Mutating a minibinder against a molybdopterin synthase sulfur carrier subunit

The target is the sulfur carrier subunit of molybdopterin synthase from the TACK group of archaea. Its binding site is a largely hydrophobic patch of strands, bordered by loops, the charged edge of a helix and the C-terminal tail.

Target sequence: MMKIKVKFFALIRELAGTKEIEIECREGMKISDLLRELTNTLPDKFREYVFEGSEVSKSLIILVNGKGISEMKGLETELKDSDEIALLPPVSGG

Starting minibinder, 89 residues: DELKEMIDIVEAMIELLKQGSDAAVELVAEFLEELGENPLVKDLVKDYHKYYKKYKKAKGDKKKQKKIIKKIIDILEKLKKFFQKLLKQ

Predicted starting complex, target first:
């Protein structure tokens, strides 16, 4: 089991009801799997923001250890023990 | 409303920069590009672009990048105070 720290920023902090959580994940889990696990433990309003239907919202900004997942394998990025994940709303306007 | 959302985003970027997030520098650039036309913050945006260029040139030099990040944080703190003053008007 891996320990993953997830930090929530701005509006997402309000939707999650906390600034951060630690979650235990199985080895080989990916960002997409982490987001699903988070929706099982956090308020429904968090899930409704993070997911648009069955897909992760394209507006969600996801950082792994301070780096954007677009520089990695996106939602397929594998988690490692002690990773710090940051979730943010978009920083540039619609 | 929009000012409160901007303050929240600036605070998030400051927190991420203090934590050493490389992506936060790029997020600041995205945020400030939409503000650059506002004459009240034009000088702050210009200062940011100067340090952003220095940050990119300092790739591989963590000590130099840390000093530049402190300057970027100072700019964001000033921008936050500006938005907070507008919210009180």
């Amino acid at each position: 089991m891996m320990k993953i720290k997830v930090k929530f920023f701005a509006l997402i902090r309000e939707l999650a009801g906390t600034k951060e959580i630690e979650i235990e994940c199985r080895e080989g889990m990916k960002i997409s799997d982490l987001l699903r696990e988070l929706t099982n433990t956090l308020p429904d309003k968090f899930r409704e923001y993070v997911f648009e239907g069955s897909e992760v919202s394209k507006s969600l900004i996801i950082l792994v250890n301070g780096k954007g997942i677009s520089e990695m394998k996106g939602l397929e990025t594998e988690l490692k023990d002690s990773d710090e994940i940051a979730l943010l709303p978009p920083v540039s306007g619609g | 409303d929009e000012l409160k959302e901007m303050i929240d985003i600036v605070e998030a970027m400051i927190e991420l920069l203090k934590q050493g997030s490389d992506a936060a520098v790029e997020l600041v650039a995205e945020f400030l590009e939409e503000l650059g036309e506002n004459p009240l913050v034009k000088d702050l945006v210009k200062d940011y672009h100067k340090y952003y260029k220095k940050y990119k040139k300092a790739k591989g030099d963590k000590k130099k990048q840390k000093k530049i990040i402190k300057k970027i944080i100072d700019i964001l703190e000033k921008l936050k105070k500006f938005f907070q003053k507008l919210l009180k008007q």

From the binder's first helix, A12, E15 and L16 gather around target F9, with L16 also reaching target L63 and L88. The following binder loop hydrogen-bonds to the backbone of target G66, and the second helix lies against target I61, L63 and K67 and the tail residues V91 and S92.

All structures and binding outcomes here come from a model, not from measurement. Each mutant is made from, and compared with, the best design so far, which I call the template.

1. The mutations are A12R and L27K, and the call is much weaker predicted binding. In the template, binder A12 sits against target F9, and binder L27, on the second helix, against target I61 and V91. The mutant cannot be placed reliably. Both mutations bring long, charged side chains to nonpolar surfaces, which is probably costly, though their effects cannot be separated.

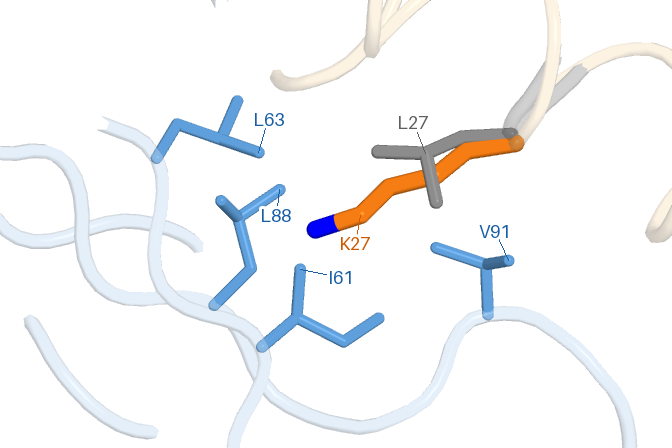
L27K overlaid on the template's pose, with the old side chain in gray, the new one in orange and target I61, L63, L88 and V91 in blue. Each close-up shows one of several predicted models, with close polar atoms joined by dashes; the discussion ignores those that don't recur across predictions.

2. Given I9M, the model expects essentially unaltered binding. Binder I9, on the first helix, touches target V91, and methionine keeps that contact while also reaching target P89. Both side chains are sizeable and hydrophobic, so they may cover the tail about equally well. The template keeps its isoleucine.

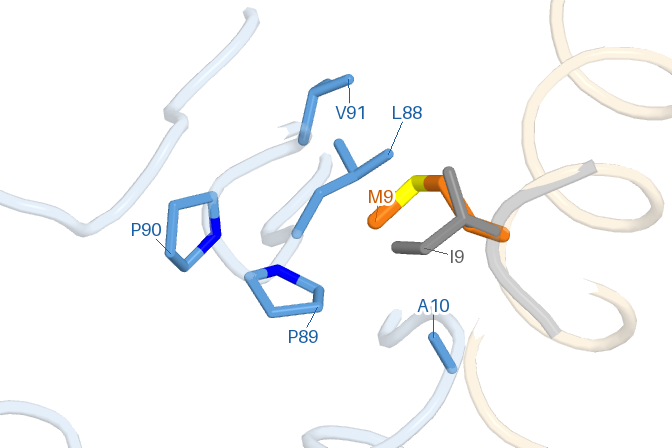
I9M beside target A10, P89, P90 and V91.

3. With L27N and E34A in place, the binder is predicted to hold the target far less well. These second-helix positions originally meet target I61 and V91 (binder L27) and target S92 (binder E34), and no dependable pose emerges afterward. Polar asparagine seems a poor partner for isoleucine and valine, but this mutant isolates neither mutation.

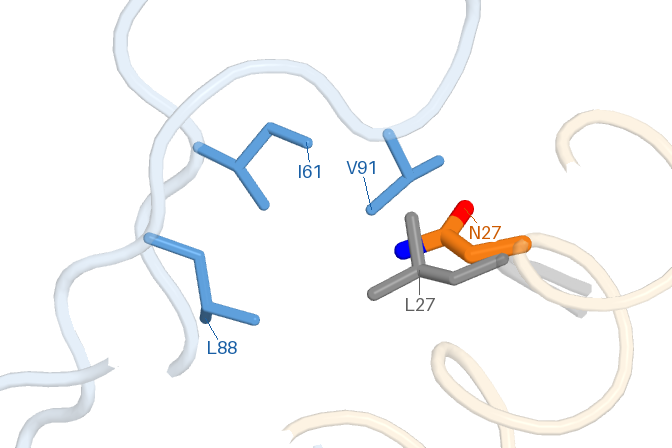
L27N overlaid on the template's pose, near target I61, L88 and V91.

4. L27F with E34D makes predicted binding much weaker. The model no longer settles on how the binder sits. Phenylalanine is hydrophobic, but its rigid ring may not fit where leucine meets target I61 and V91. Aspartate, replacing the glutamate beside target S92, is shorter and less favorable in a helix, so either mutation could contribute.

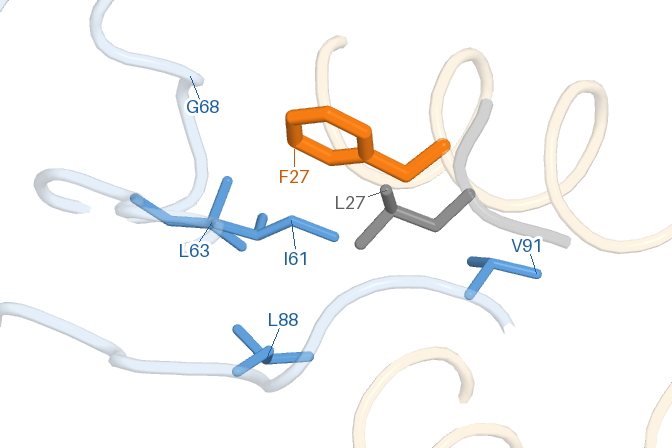
L27F among target I61, L63, G68, L88 and V91.

5. For A23V and L27Y, the computed call is greatly weakened binding. Binder A23 starts the second helix, nestling against target L63 and K67 and sharing a backbone hydrogen bond with target G66, while binder L27 covers target I61 and V91. Enlarging both could hold the helix away from the target, although there is no trustworthy pose to confirm that.

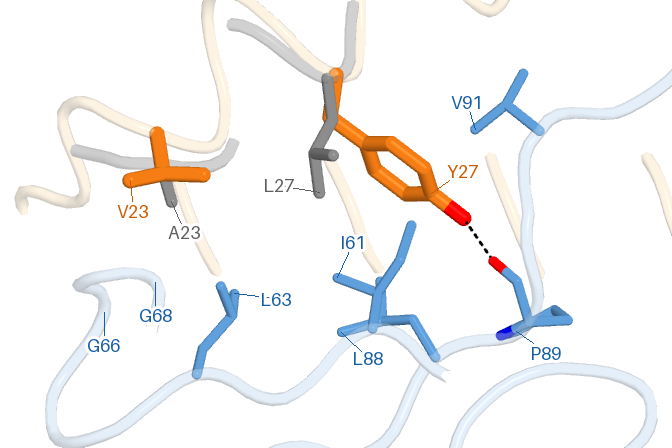
L27Y and A23V with target I61, L63, G66 and V91.

6. Given D8Y, L16V and E34M, the model expects sharply diminished binding. In the template, binder D8 touches target A10, binder L16 rests on target F9, L63 and L88, and binder E34 meets target S92. The mutant's placement is uncertain. Valine may be too short to span the strand patch as leucine does, but the other mutations could matter too.

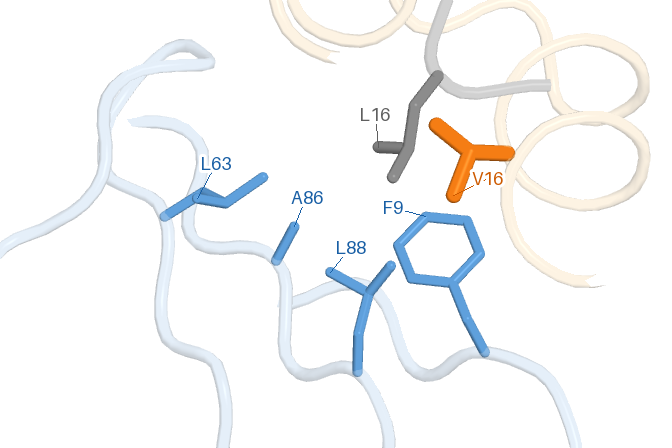
L16V facing target F9, L63, A86 and L88.

7. With L27F alone, the binder is expected to bind far worse. The leucine's contacts with target I61 and V91 give way to an unreliable pose. This mutation is therefore enough to produce a drop like that of mutant 4, without E34D. I infer that the position is selective for shape as well as hydrophobicity.

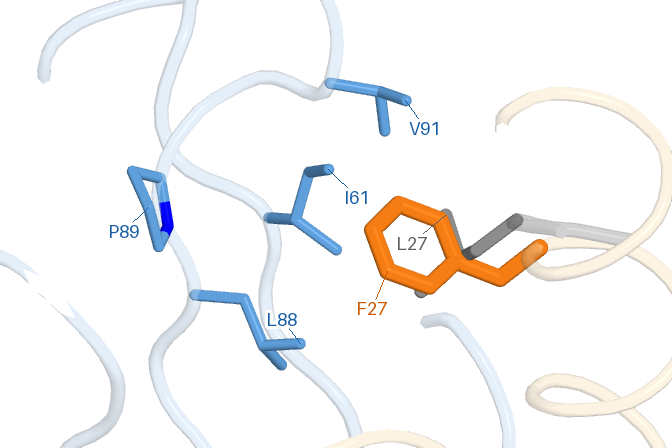
L27F next to target I61, L88, P89 and V91.

8. E15L makes modelled binding much weaker. Binder E15, on the first helix, lies against target F9 and forms a salt bridge with target R13. Leucine could in principle supply the nonpolar contact, but it cannot pair with arginine. The missing charge pair is a likely reason that the model finds no convincing complex.

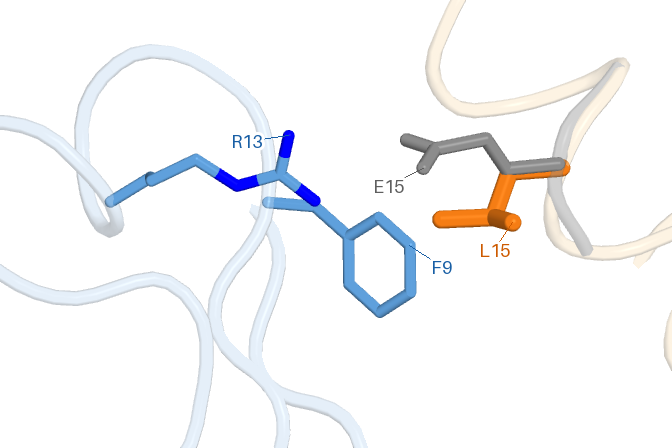
E15L overlaid on the template's pose, beside target F9 and R13.

9. The mutations are S21L, D22N and F31D, and predicted binding is greatly weakened. In the template's loop, S21 and D22 both hydrogen-bond to the backbone of target G66, while binder F31, on the second helix, leans on target V91. No clear pose survives. Swapping an aromatic ring for a carboxylate beside valine looks unfavorable, but the loop mutations cannot be ruled out.

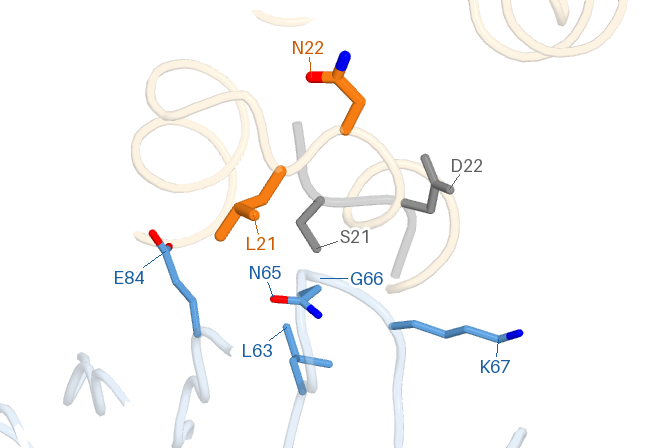
S21L and D22N near target L63, N65, G66 and K67.

10. Given I9A, the model expects heavily diminished binding. Binder I9 normally reaches target V91, and with alanine there the binder has no well-defined position. Since methionine is tolerated, the requirement seems to be enough nonpolar side chain to reach the target's tail, which a lone methyl group probably cannot provide.

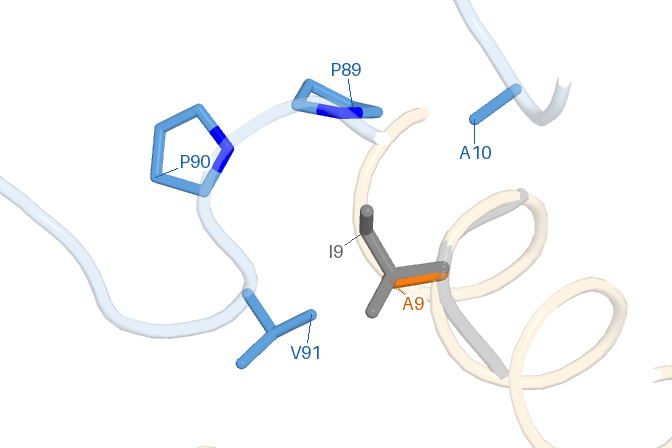
I9A overlaid on the template's pose, with target A10, P89, P90 and V91.

11. With L16A and E34I in place, the binder fares far worse in predicted binding. Alanine removes most of the side chain that covers target F9, L63 and L88, and isoleucine replaces the glutamate at target S92. The new contacts cannot be read with confidence. I suspect an underfilled hydrophobic patch, but as in mutant 6, binder position 34 changes too.

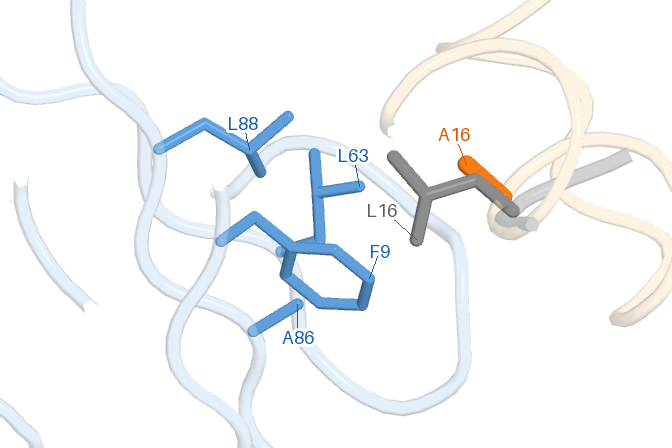
L16A overlaid on the template's pose, facing target F9, L63, A86 and L88.

12. E5Y makes predicted binding much stronger. Binder E5, early in the first helix, has no lasting contact with the target, whereas tyrosine lies against target P89 and hydrogen-bonds to the backbone of target P90. Aromatic rings pair well with proline, and a hydroxyl can donate to a backbone carbonyl, so the gain probably comes from this added grip on the tail. This mutant becomes the template.

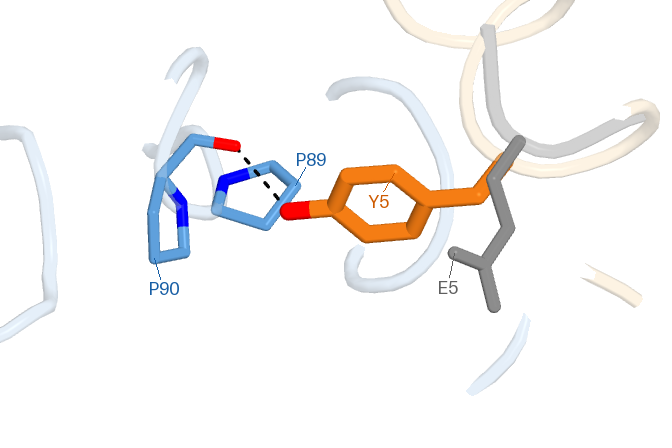
E5Y alongside target P89 and P90.

13. For E30Q and E34A, the computed call is improved binding. On the template's second helix, E30 touches target V91 and S92 and hydrogen-bonds to the latter, while binder E34 touches target S92 and bonds to the backbone of target G93. Afterward, binder Q30 only grazes its partners, and binder A34 keeps just the packing against target S92. These lost contacts do not explain the gain. Less crowding of negative charge or alanine's preference for helices might, and both mutations carry forward.

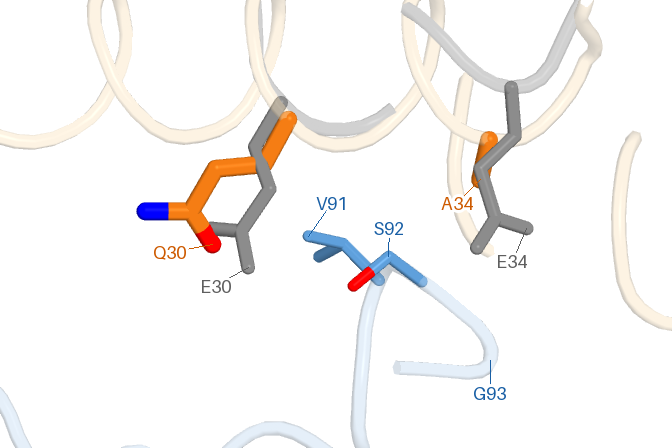
E30Q and E34A with target V91, S92 and G93.

14. Given M13L, S21A and L40E, the model expects improved binding. Binder positions 13 (first helix) and 40 (third helix) make no consistent target contact before or after. In the loop, binder A21 still touches target G66 but lacks the serine's hydrogen bond. Binder D22 trades a salt bridge with target K67 for simple packing, and binder A23 and L27 lose touch with target K67 and V91, respectively. The contacts offer no clear explanation, and the benefit may lie within the binder's own fold. All three mutations join the template.

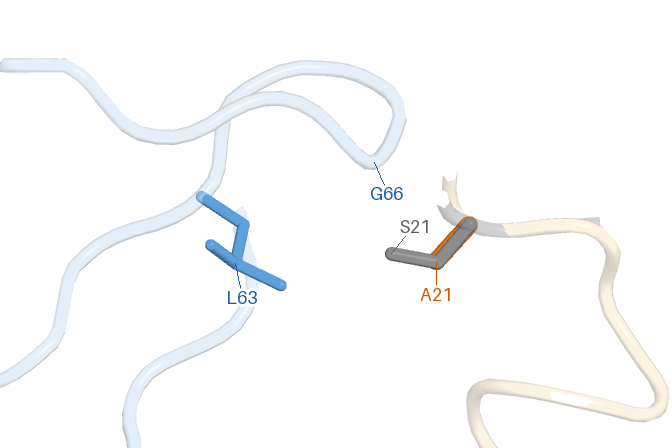
S21A near target L63 and G66.

15. With D8V in place, the binder is predicted to bind far worse. Binder D8, on the first helix, touches target A10 and sits close to the like-charged target E14. Removing that repulsion sounds helpful, yet the mutant has no reliable pose, and the old contacts do not say why. Valine branches close to the backbone, which may suit this helical position poorly.

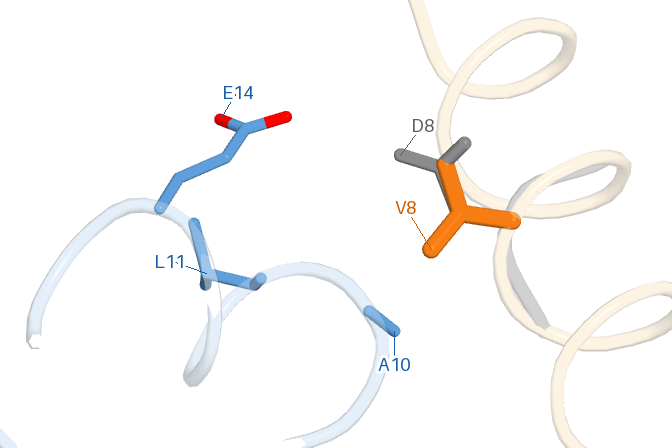
D8V overlaid on the template's pose, beside target A10, L11 and E14.

16. E2I, D8M and I9M together make predicted binding about the same. Along the first helix, binder position 2 stays out of contact, M8 extends from target A10 to L11 and E14, and binder M9 keeps the isoleucine's contacts with target P89 and V91. Binder Y5 picks up target G93 and binder L27 regains target V91, but binder K4 loses its salt bridge to target E14. Gains and losses may cancel, and the template is unchanged.

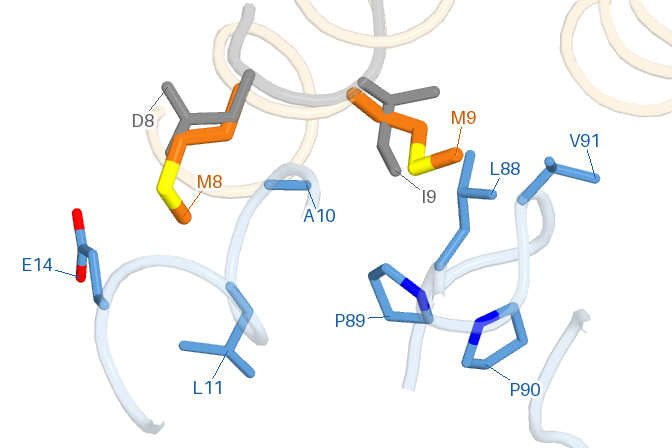
I9M and D8M among target A10, L11, E14, P89 and V91.

17. The mutations are I9K, A21Y and A34K, and the call is much weaker modelled binding. In the template, binder I9 covers target P89 and V91, binder A21 touches target G66, and binder A34 touches target S92. The mutant cannot be positioned with confidence. A charge against the nonpolar part of the tail is one suspect and crowding at either alanine site is another, but none is tested alone.

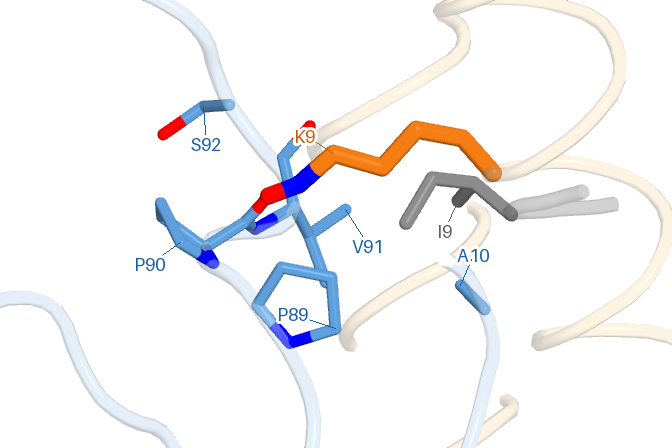
I9K near target A10, P89, P90, V91 and S92.

18. Given L27V, the model expects diminished binding, though less severely than with L27F. Binder L27 touches target I61, and valine touches both target I61 and V91. Binder Q19 gains a hydrogen bond to target K7, and contact with target K67 passes from binder D22 to A23. None of this clearly explains the decline. Valine's shorter reach and lower helix propensity may be responsible, and the template keeps leucine.

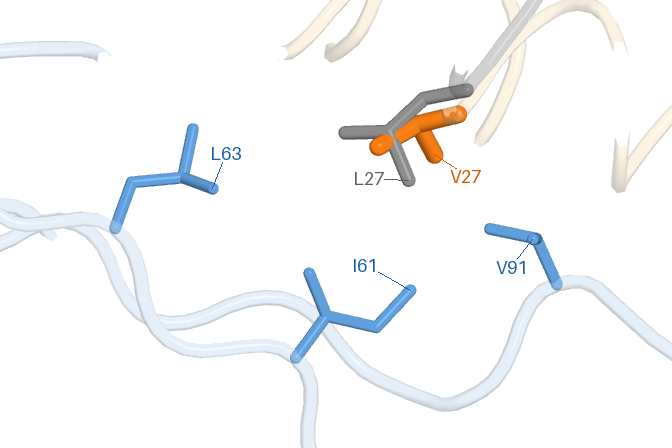
L27V with target I61, L63 and V91.

The best design overall is mutant 14, which carries E5Y, M13L, S21A, E30Q, E34A and L40E. It is predicted to bind far better than the starting design, and its interface is modelled with confidence.

Final sequence: DELKYMIDIVEALIELLKQGADAAVELVAQFLEALGENPEVKDLVKDYHKYYKKYKKAKGDKKKQKKIIKKIIDILEKLKKFFQKLLKQ

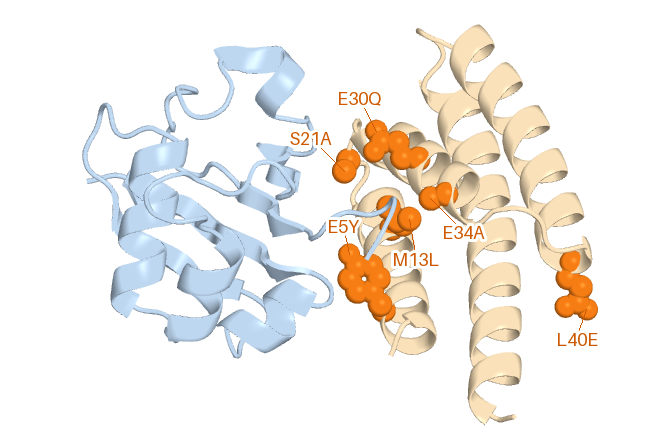
The whole final complex, with the target in pale blue, the binder in pale orange and side chains that differ from the start as orange spheres.

So what does this target want? Over its strands, the predictions favor well-fitted aliphatic side chains: leucine at binder position 27 against target I61 and, on less direct evidence, leucine at 16 against target F9, L63 and L88. Along the tail, they favor tyrosine at binder position 5 for target P89 and P90, and isoleucine or methionine at 9 for target P89 and V91. At the rim, they favor glutamate at binder position 15, paired with target R13.

The preferred design also has alanines at binder positions 12, 21, 23 and 34, glutamine at 30 and phenylalanine at 31, although these positions are only varied in combinations. It retains the backbone hydrogen bonds from binder D22 and A23 to target G66, while some side-chain hydrogen bonds at the edges appear dispensable.

In the binder, the predictions argue against phenylalanine or valine at 27, alanine at 9, leucine at 15 and valine at 8, where methionine is tolerated in combination. More tentatively, they disfavor shortening L16, adding bulk at the close-lying alanines, and putting charged or polar groups against the target's hydrophobic patch.